# Antibody variants against a Thalassotalea SRPBCC domain-containing protein

Target, an SRPBCC domain-containing protein from Thalassotalea: MEQSFTSSFCIAAKPASIYSALTLDICKWWTENATCACKIGDLLSVHFENNTHWVMTVAEATPCHSLVWHVTEAFHDLTSLAQKDEWLGTNIIWQLEEQKNATKVTVTHNGLVPSLYCYQVCQSGWQHYLASLQAYLESGQGNPYH

Starting Fv, with heavy chain (HC) and light chain (LC) each numbered sequentially: VH: EVQLVESGGGLVQPGKSLKLSCEASGFDFSKYLMHWVRQAPGRGLESVAYIRSGGIRTKYADAVKGRFTVSRDNAKNLLFLQMNILKSEDTAMYYCARDQPGFGYWGQGTMVTVSS VL: DIQMTQSPSSLPASLGDRVTINCQASQDVYALLNWYQQKPGKAPKLLIYYANLLADGVPSRFSGSGSGRDSSFTISSLESEDIGSYYCQQDFNLALTFGPGTKLEIK

Predicted complex (target, then binder):
Amino acid sequence: MEQSFTSSFCIAAKPASIYSALTLDICKWWTENATCACKIGDLLSVHFENNTHWVMTVAEATPCHSLVWHVTEAFHDLTSLAQKDEWLGTNIIWQLEEQKNATKVTVTHNGLVPSLYCYQVCQSGWQHYLASLQAYLESGQGNPYH
Amino acid sequence: EVQLVESGGGLVQPGKSLKLSCEASGFDFSKYLMHWVRQAPGRGLESVAYIRSGGIRTKYADAVKGRFTVSRDNAKNLLFLQMNILKSEDTAMYYCARDQPGFGYWGQGTMVTVSS
Amino acid sequence: DIQMTQSPSSLPASLGDRVTINCQASQDVYALLNWYQQKPGKAPKLLIYYANLLADGVPSRFSGSGSGRDSSFTISSLESEDIGSYYCQQDFNLALTFGPGTKLEIK
């Protein structure tokens, strides 16, 4: 049984600031070509070069605590990928746990497993953009895709 | 309008094979994950198989692994289920369903009866 | 596999009653849970997705709630056309599993 991608790290910010970055400020840390969502049932989208994009529906939202995105549209426009839609039907689960002087952020991409064609590229992408999220929240300047 | 129409069911002897088809219309079939779901008479719903939109990645219920093969032809808007080595416990109504938040669209089903 | 259970398995009720059906998952599925109605001889019909959102065209007397392992489905005032079987289904992973169903009968 394969393990889904997960990453856990602390950001020197309050849960409310992190939740705001996930619901209102995706363009500051992930991609400048994005739309945001905060209400259950609403759509958010992230777009990259060429036709690469993902659309997620907010499936669960507990402000400042947790957020679940269900991937409802996916196209990863890389010629090296035999399947370009592997995020489709997967879930991105954010969990925020307040610590003394930081917030522990855990993201689990349920369904992003090593057997997927896109796993290595997407693992690297997550590592880059989670670092961007932390930089945005701690310094005010992220590194989103332009 | 979205439509899913199954065909290919019938009466078949144990150990034989049968191929089901589902014809999709009213949406861009190539963009969606598709599922086969079955229901034995008087019983509940059971997921059988799914296939990703690109047609390469598939998953099967344990009860049918090695015997059933799901495939799709995106150019013709067709979903298939090849059922080999059929057993009496495979007797069921077979539905195709489109994967969205929930299964919002189902076919009418096609009945498969496996009996000597 | 995520196992799903439902209670009760059979539910006789009178017109106008408030009816509640419960669903449990073997692990946390968050709010990724759907509810279906199946009338005799028909394909299932999606009623509720993401635990509490009504599918298009579904009457407001139907509702859902819950998260994690436990969820429920409610009909606020039972009508005669509500006869049938009701299934919960986890939407947490692509190996989608259904509850065993609840047969709703009107007395």

Nothing here comes from an experiment: all structures and effects on binding are computed predictions.

## The HC loops and CDR-L1

Variant 1. What does HC P101R, in CDR-H3, do to the starting design?

Result: The swap is predicted to strengthen binding. Proline rests against target Thr72, while arginine covers both Thr72 and Thr57, so its longer reach is the likely benefit. HC Arg57 also gains contact with target Leu116. This variant becomes the baseline, on which further swaps are made.

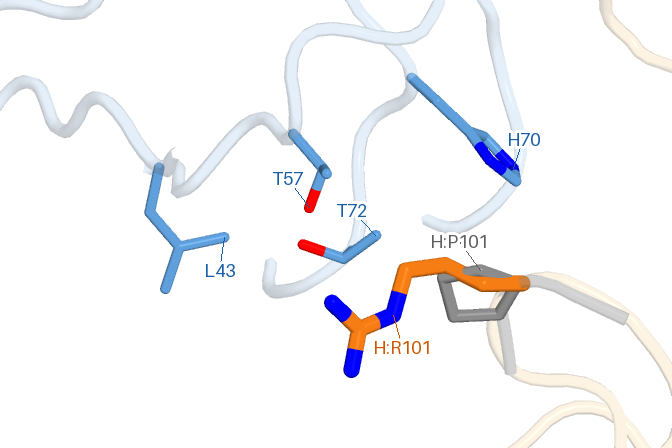
HC P101R with the old side chain in gray, the new one in orange, and target Leu43, Thr57, His70 and Thr72 in blue. Throughout, dashed lines are the polar contacts of just the one model drawn; the text follows the consensus of the predictions, so the two can differ.

Variant 2. How does HC S53T, in CDR-H2, compare with the baseline?

Result: Computed binding goes down. Serine hydrogen-bonds to target Asp85. Threonine keeps that bond and adds a backbone bond and packing to the same residue, so the contacts do not explain the loss. Serine stays.

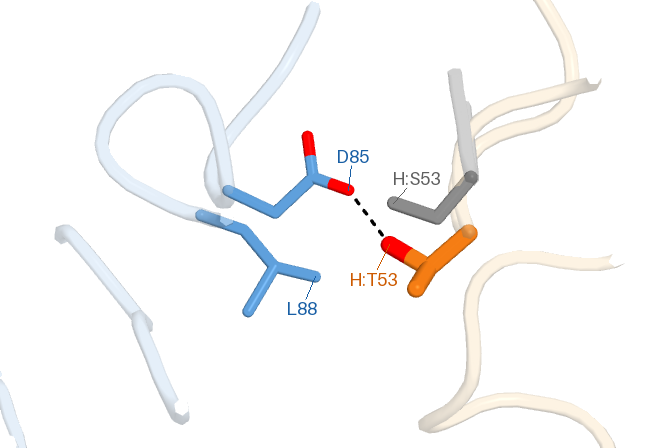
HC S53T beside target Asp85 and Leu88.

Variant 3. What follows from pairing LC Y30H in CDR-L1 with LC N93P in CDR-L3?

Result: The pair is predicted to be very harmful and is dropped. In the baseline, LC Tyr30 lies across target Glu60, Val68 and Ile93, and LC Asn93 grazes target Asn110. The variant cannot be placed reliably on the target. A smaller ring or a proline-constrained loop could be responsible.

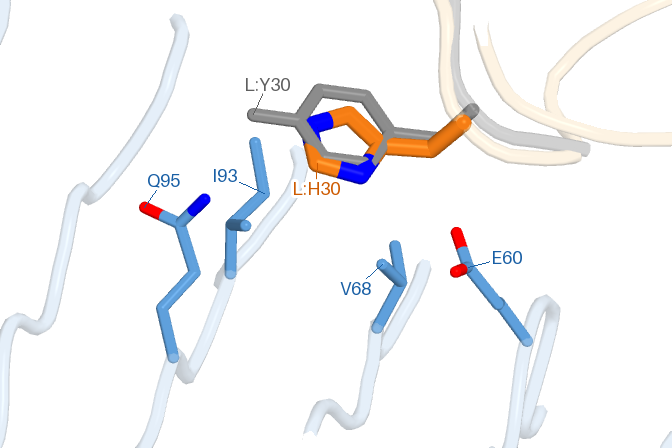
LC Y30H near target Glu60, Val68, Ile93 and Gln95.

Variant 4. What if HC L33I, G54E and R101P are combined with LC A31S?

Result: The modelled interface deteriorates, and the baseline stands. HC Ile33 sits more firmly on target Leu88, but HC Glu54 trades a backbone bond to target Gln83 for packing, and HC Pro101 gives up target Thr57 and Thr72. LC Ser31 bonds to the backbone of target Ala59, whereas alanine holds Glu60. Elsewhere, HC Arg52 gains a salt bridge to target Asp85, while LC Tyr50 and Ser67 lose hydrogen bonds. Undoing the first swap plausibly contributes, though the effects are entangled.

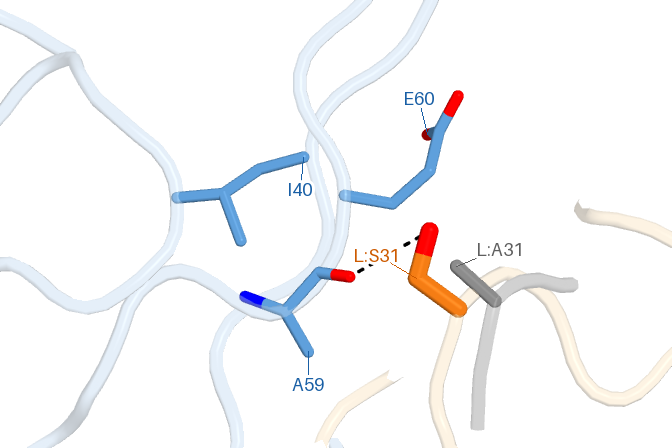
LC A31S with target Ile40, Ala59 and Glu60.

Variant 5. How does LC Y30R fare?

Result: It is predicted to be harmless, but brings no gain, so tyrosine remains. Arginine still lies against target Glu60 and Val68, adding a salt bridge to Glu60 and a hydrogen bond to target Ser66. These gains may be offset by losing target Ile93 and the bond from LC Ser67 to Glu60.

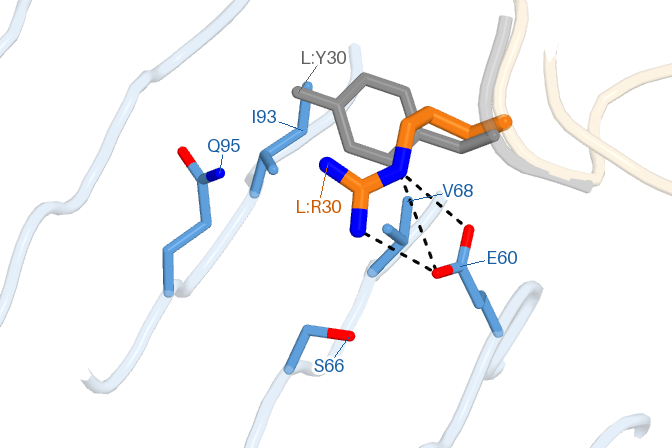
LC Y30R among target Glu60, Ser66, Val68 and Ile93.

## CDR-L3, CDR-H2 and neighbouring loops

Variant 6. What is the effect of LC F92T, in CDR-L3?

Result: This swap is expected to reduce affinity and is not kept. The backbone bonds to target Asn91 and Asn110 survive, but the ring's packing against target Ile93 and Asn110 disappears, suggesting that threonine is too small. LC Leu32 also loses target His70, and LC Ser67 its bond to target Glu60.

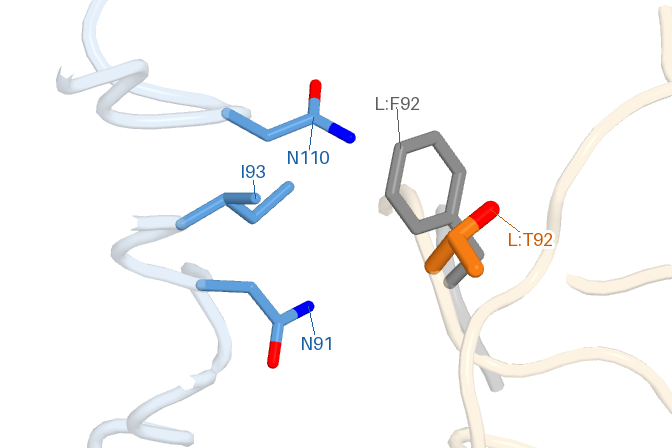
LC F92T facing target Asn91, Ile93 and Asn110.

Variant 7. What happens with HC R52N, in CDR-H2?

Result: Computed binding falls sharply, so arginine stays. HC Arg52 hydrogen-bonds to the backbone of target Glu86. The shorter asparagine may be unable to reach it, but the variant has no dependable modelled placement in which to check.

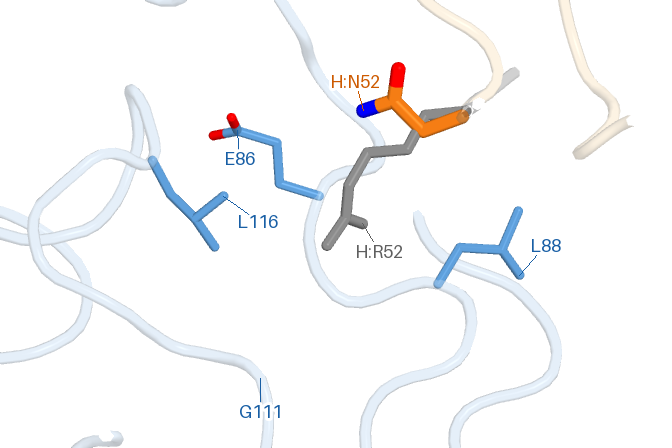
HC R52N near target Glu86, Leu88, Gly111 and Leu116.

Variant 8. How does the interface respond to LC A31G?

Result: Predicted binding is about the same, and alanine is retained. Alanine touches target Glu60 and bonds to it through the backbone, while glycine only brushes target Ala59. LC Tyr30 and Ser67 also let go of Glu60, and HC Arg52 gains packing on target Glu86. These Glu60 contacts seem dispensable here.

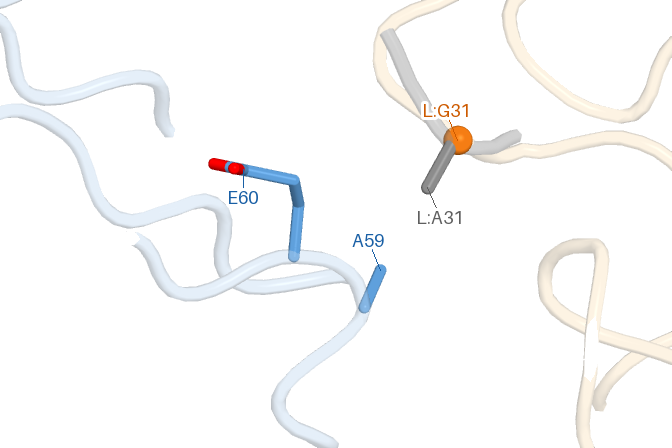
LC A31G beside target Ala59 and Glu60.

Variant 9. What does LC N52Q, in CDR-L2, do?

Result: The swap is predicted to be helpful and joins the baseline. Glutamine extends the same amide by one carbon, yet both residues merely skim target Ile40. The contacts leave the gain unexplained.

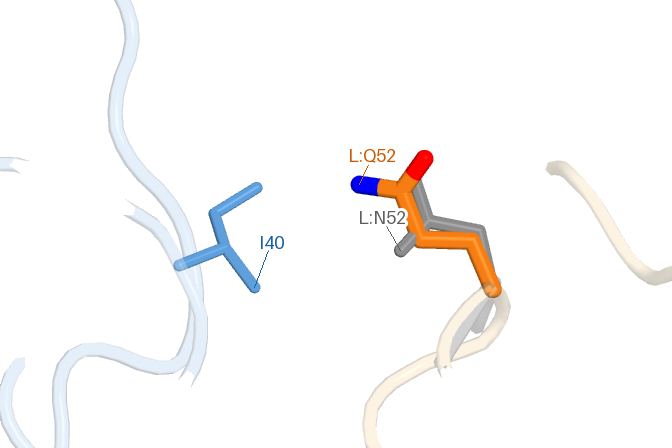
LC N52Q next to target Ile40.

Variant 10. What comes of HC S53D and R57L together with LC L32Y and N93L?

Result: The set is predicted to weaken binding greatly and is discarded. No trustworthy arrangement of the complex emerges, so the only clues are in the baseline. There, HC Ser53 bonds to target Asp85, which an aspartate might repel. HC Arg57 forms a salt bridge with target Glu86, which leucine cannot do. LC Leu32 fits against target Ala59, His70 and Asn91, where tyrosine might be crowded, and LC Asn93 makes only faint contact with target Asn110. No single swap can be blamed.

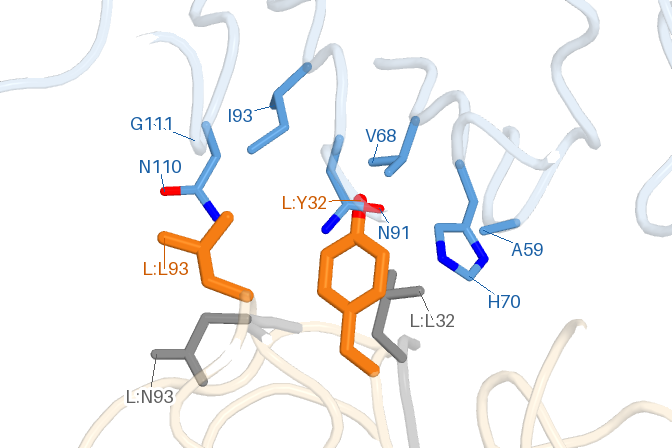
LC L32Y and N93L, laid onto the earlier design's pose, with target Ala59, His70, Asn91 and Asn110.

Variant 11. How do HC L33A, in CDR-H1, and LC L94Y, in CDR-L3, fare together?

Result: The modelled interface deteriorates severely, so both leucines stay. HC Leu33 and LC Leu94 cover the adjacent target residues Leu88 and Gly89, respectively, and neither replacement keeps a lasting contact. Alanine may be too short, tyrosine too bulky, or both.

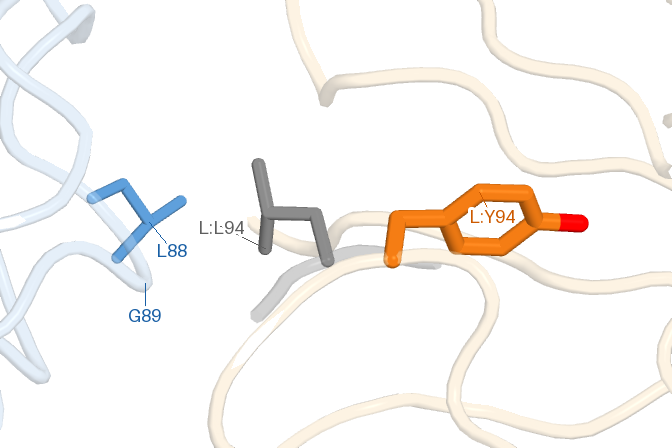
LC L94Y near target Leu88 and Gly89.

Variant 12. What about HC L33I with LC F92L?

Result: Computed binding goes up, and both swaps enter the baseline. HC Ile33 preserves the nonpolar contact with target Leu88. LC Leu92 loses target Ile93 but keeps the backbone bonds to Asn91 and Asn110 and, unlike threonine, still packs against Asn110. LC Leu32 gains target Val68. The hydrophobic fit may be better, though neither swap can be credited alone.

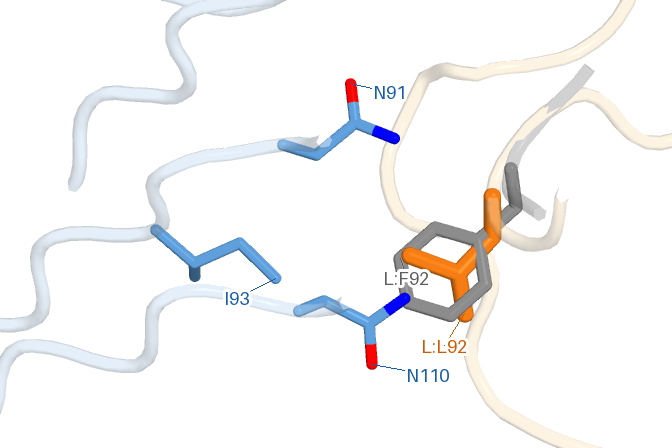
LC F92L facing target Asn91, Ile93 and Asn110.

Variant 13. What does HC R52N do on this baseline?

Result: Expected affinity hardly changes, and arginine is kept. Its bonds to the backbone of target Glu86 and Leu88 give way to a glancing contact with Gln83. HC Arg57 loses its links to target Glu86 and Ser115, and LC Leu92 its bond to target Asn91. The contacts do not explain this tolerance, but the contrast with variant 7 suggests that the swaps adopted since then lessen reliance on HC Arg52.

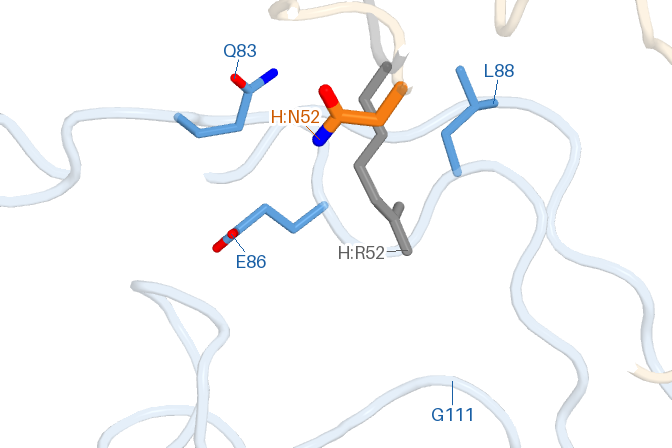
HC R52N with target Gln83, Glu86, Leu88 and Gly111.

## CDR-L1, CDR-H3 and CDR-H2

Variant 14. What is the effect of LC A31V?

Result: Valine is expected to reduce affinity markedly and is rejected. It presses against target Ala59 and Glu60 but lacks alanine's backbone bond to Glu60. LC Leu32 loses Ala59, and LC Tyr50 and Ser67 lose their bonds to target His70 and Glu60. Since glycine also forfeits the backbone bond at little cost, the likelier problem is branched bulk displacing its neighbours.

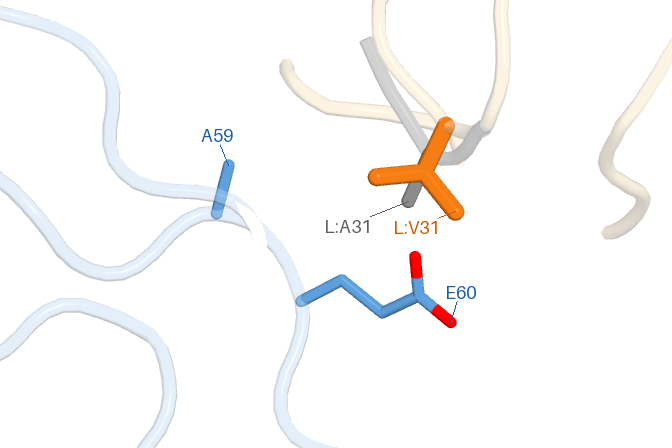
LC A31V beside target Ala59 and Glu60.

Variant 15. How does HC Q100L, in CDR-H3, compare?

Result: The modelled interface improves, making this the baseline. Glutamine has no consistent partner on the target, whereas leucine settles on target Thr72, taking that contact over from HC Arg101. A nonpolar side chain probably suits the threonine's methyl group.

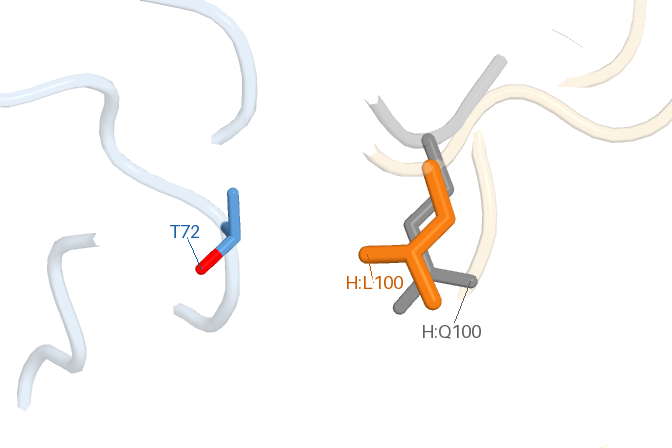
HC Q100L next to target Thr72.

Variant 16. What does HC S53T do in this setting?

Result: It is predicted to be harmless here, without a benefit, so serine stays. Both residues hydrogen-bond to target Asp85, and threonine adds packing against it. The contacts do not show why the outcome differs from variant 2.

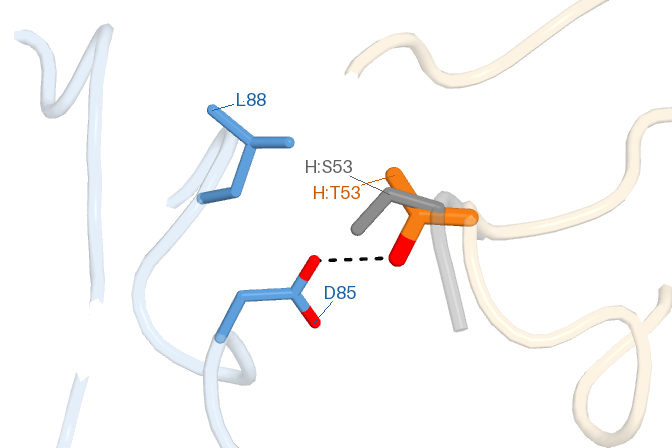
HC S53T with target Asp85 and Leu88.

Variant 17. What happens when HC R52N, S53T and G54A come with LC D91S?

Result: The combination is predicted to strengthen binding and is adopted whole. HC Asn52 bonds to target Gln83, replacing arginine's bond to the Glu86 backbone. HC Thr53 bonds to Gln83 as well as Asp85, and HC Ala54 packs against Gln83, which glycine only grazes. LC position 91, in CDR-L3, stays marginal. HC Arg101 regains target Thr72, while LC Leu32 loses target Ala59 and His70, and LC Leu92 its bond to target Asn91. CDR-H2 appears to regroup around Gln83, but no individual swap is shown to cause the gain.

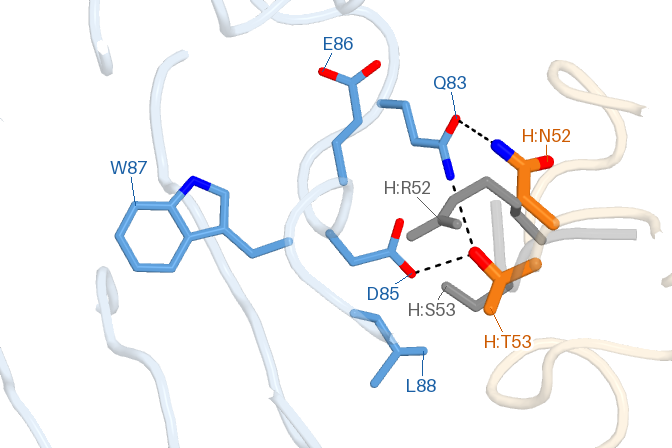
HC S53T and R52N among target Gln83, Asp85, Glu86, Trp87 and Leu88.

## The whole interface

Variant 17 is the best design overall, with predicted binding far stronger than at the start. It carries HC L33I, R52N, S53T, G54A, Q100L and P101R, and LC N52Q, D91S and F92L.

Its sequence: VH: EVQLVESGGGLVQPGKSLKLSCEASGFDFSKYIMHWVRQAPGRGLESVAYINTAGIRTKYADAVKGRFTVSRDNAKNLLFLQMNILKSEDTAMYYCARDLRGFGYWGQGTMVTVSS VL: DIQMTQSPSSLPASLGDRVTINCQASQDVYALLNWYQQKPGKAPKLLIYYAQLLADGVPSRFSGSGSGRDSSFTISSLESEDIGSYYCQQSLNLALTFGPGTKLEIK

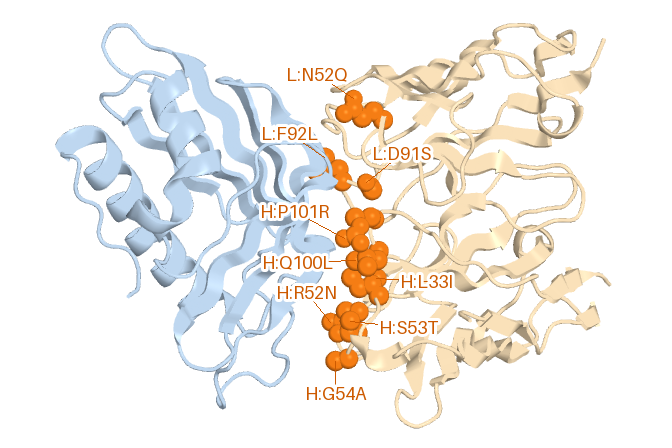
The final complex, with the target pale blue, the binder pale orange and side chains that differ from the start as orange spheres.

On the HC, the predictions favor a branched aliphatic residue at 33 against target Leu88, and leucine at 100 with arginine at 101 over target Thr72 and Thr57. They favor Asn52, Thr53 and Ala54 as a compact group facing target Gln83 and Asp85, beside HC Ile56 and Arg57, which reach the target loop from Ser115 to Tyr117.

On the LC, they favor a large side chain at 30, tyrosine or arginine, over target Val68, and a very small one at 31, alanine or glycine, beside target Glu60. Position 92 suits leucine or phenylalanine, with its backbone bonded to target Asn110. LC Leu32 and Tyr50 cover the target's strands, although neither is varied alone, and LC Gln52 is preferred for no visible reason.

The predictions argue against valine at LC 31 and threonine at LC 92, and against the combined swaps of variants 3, 4, 10 and 11. They also discourage judging CDR-H2 swaps out of context: HC R52N and S53T are harmful or neutral singly, yet both belong to the most favored design.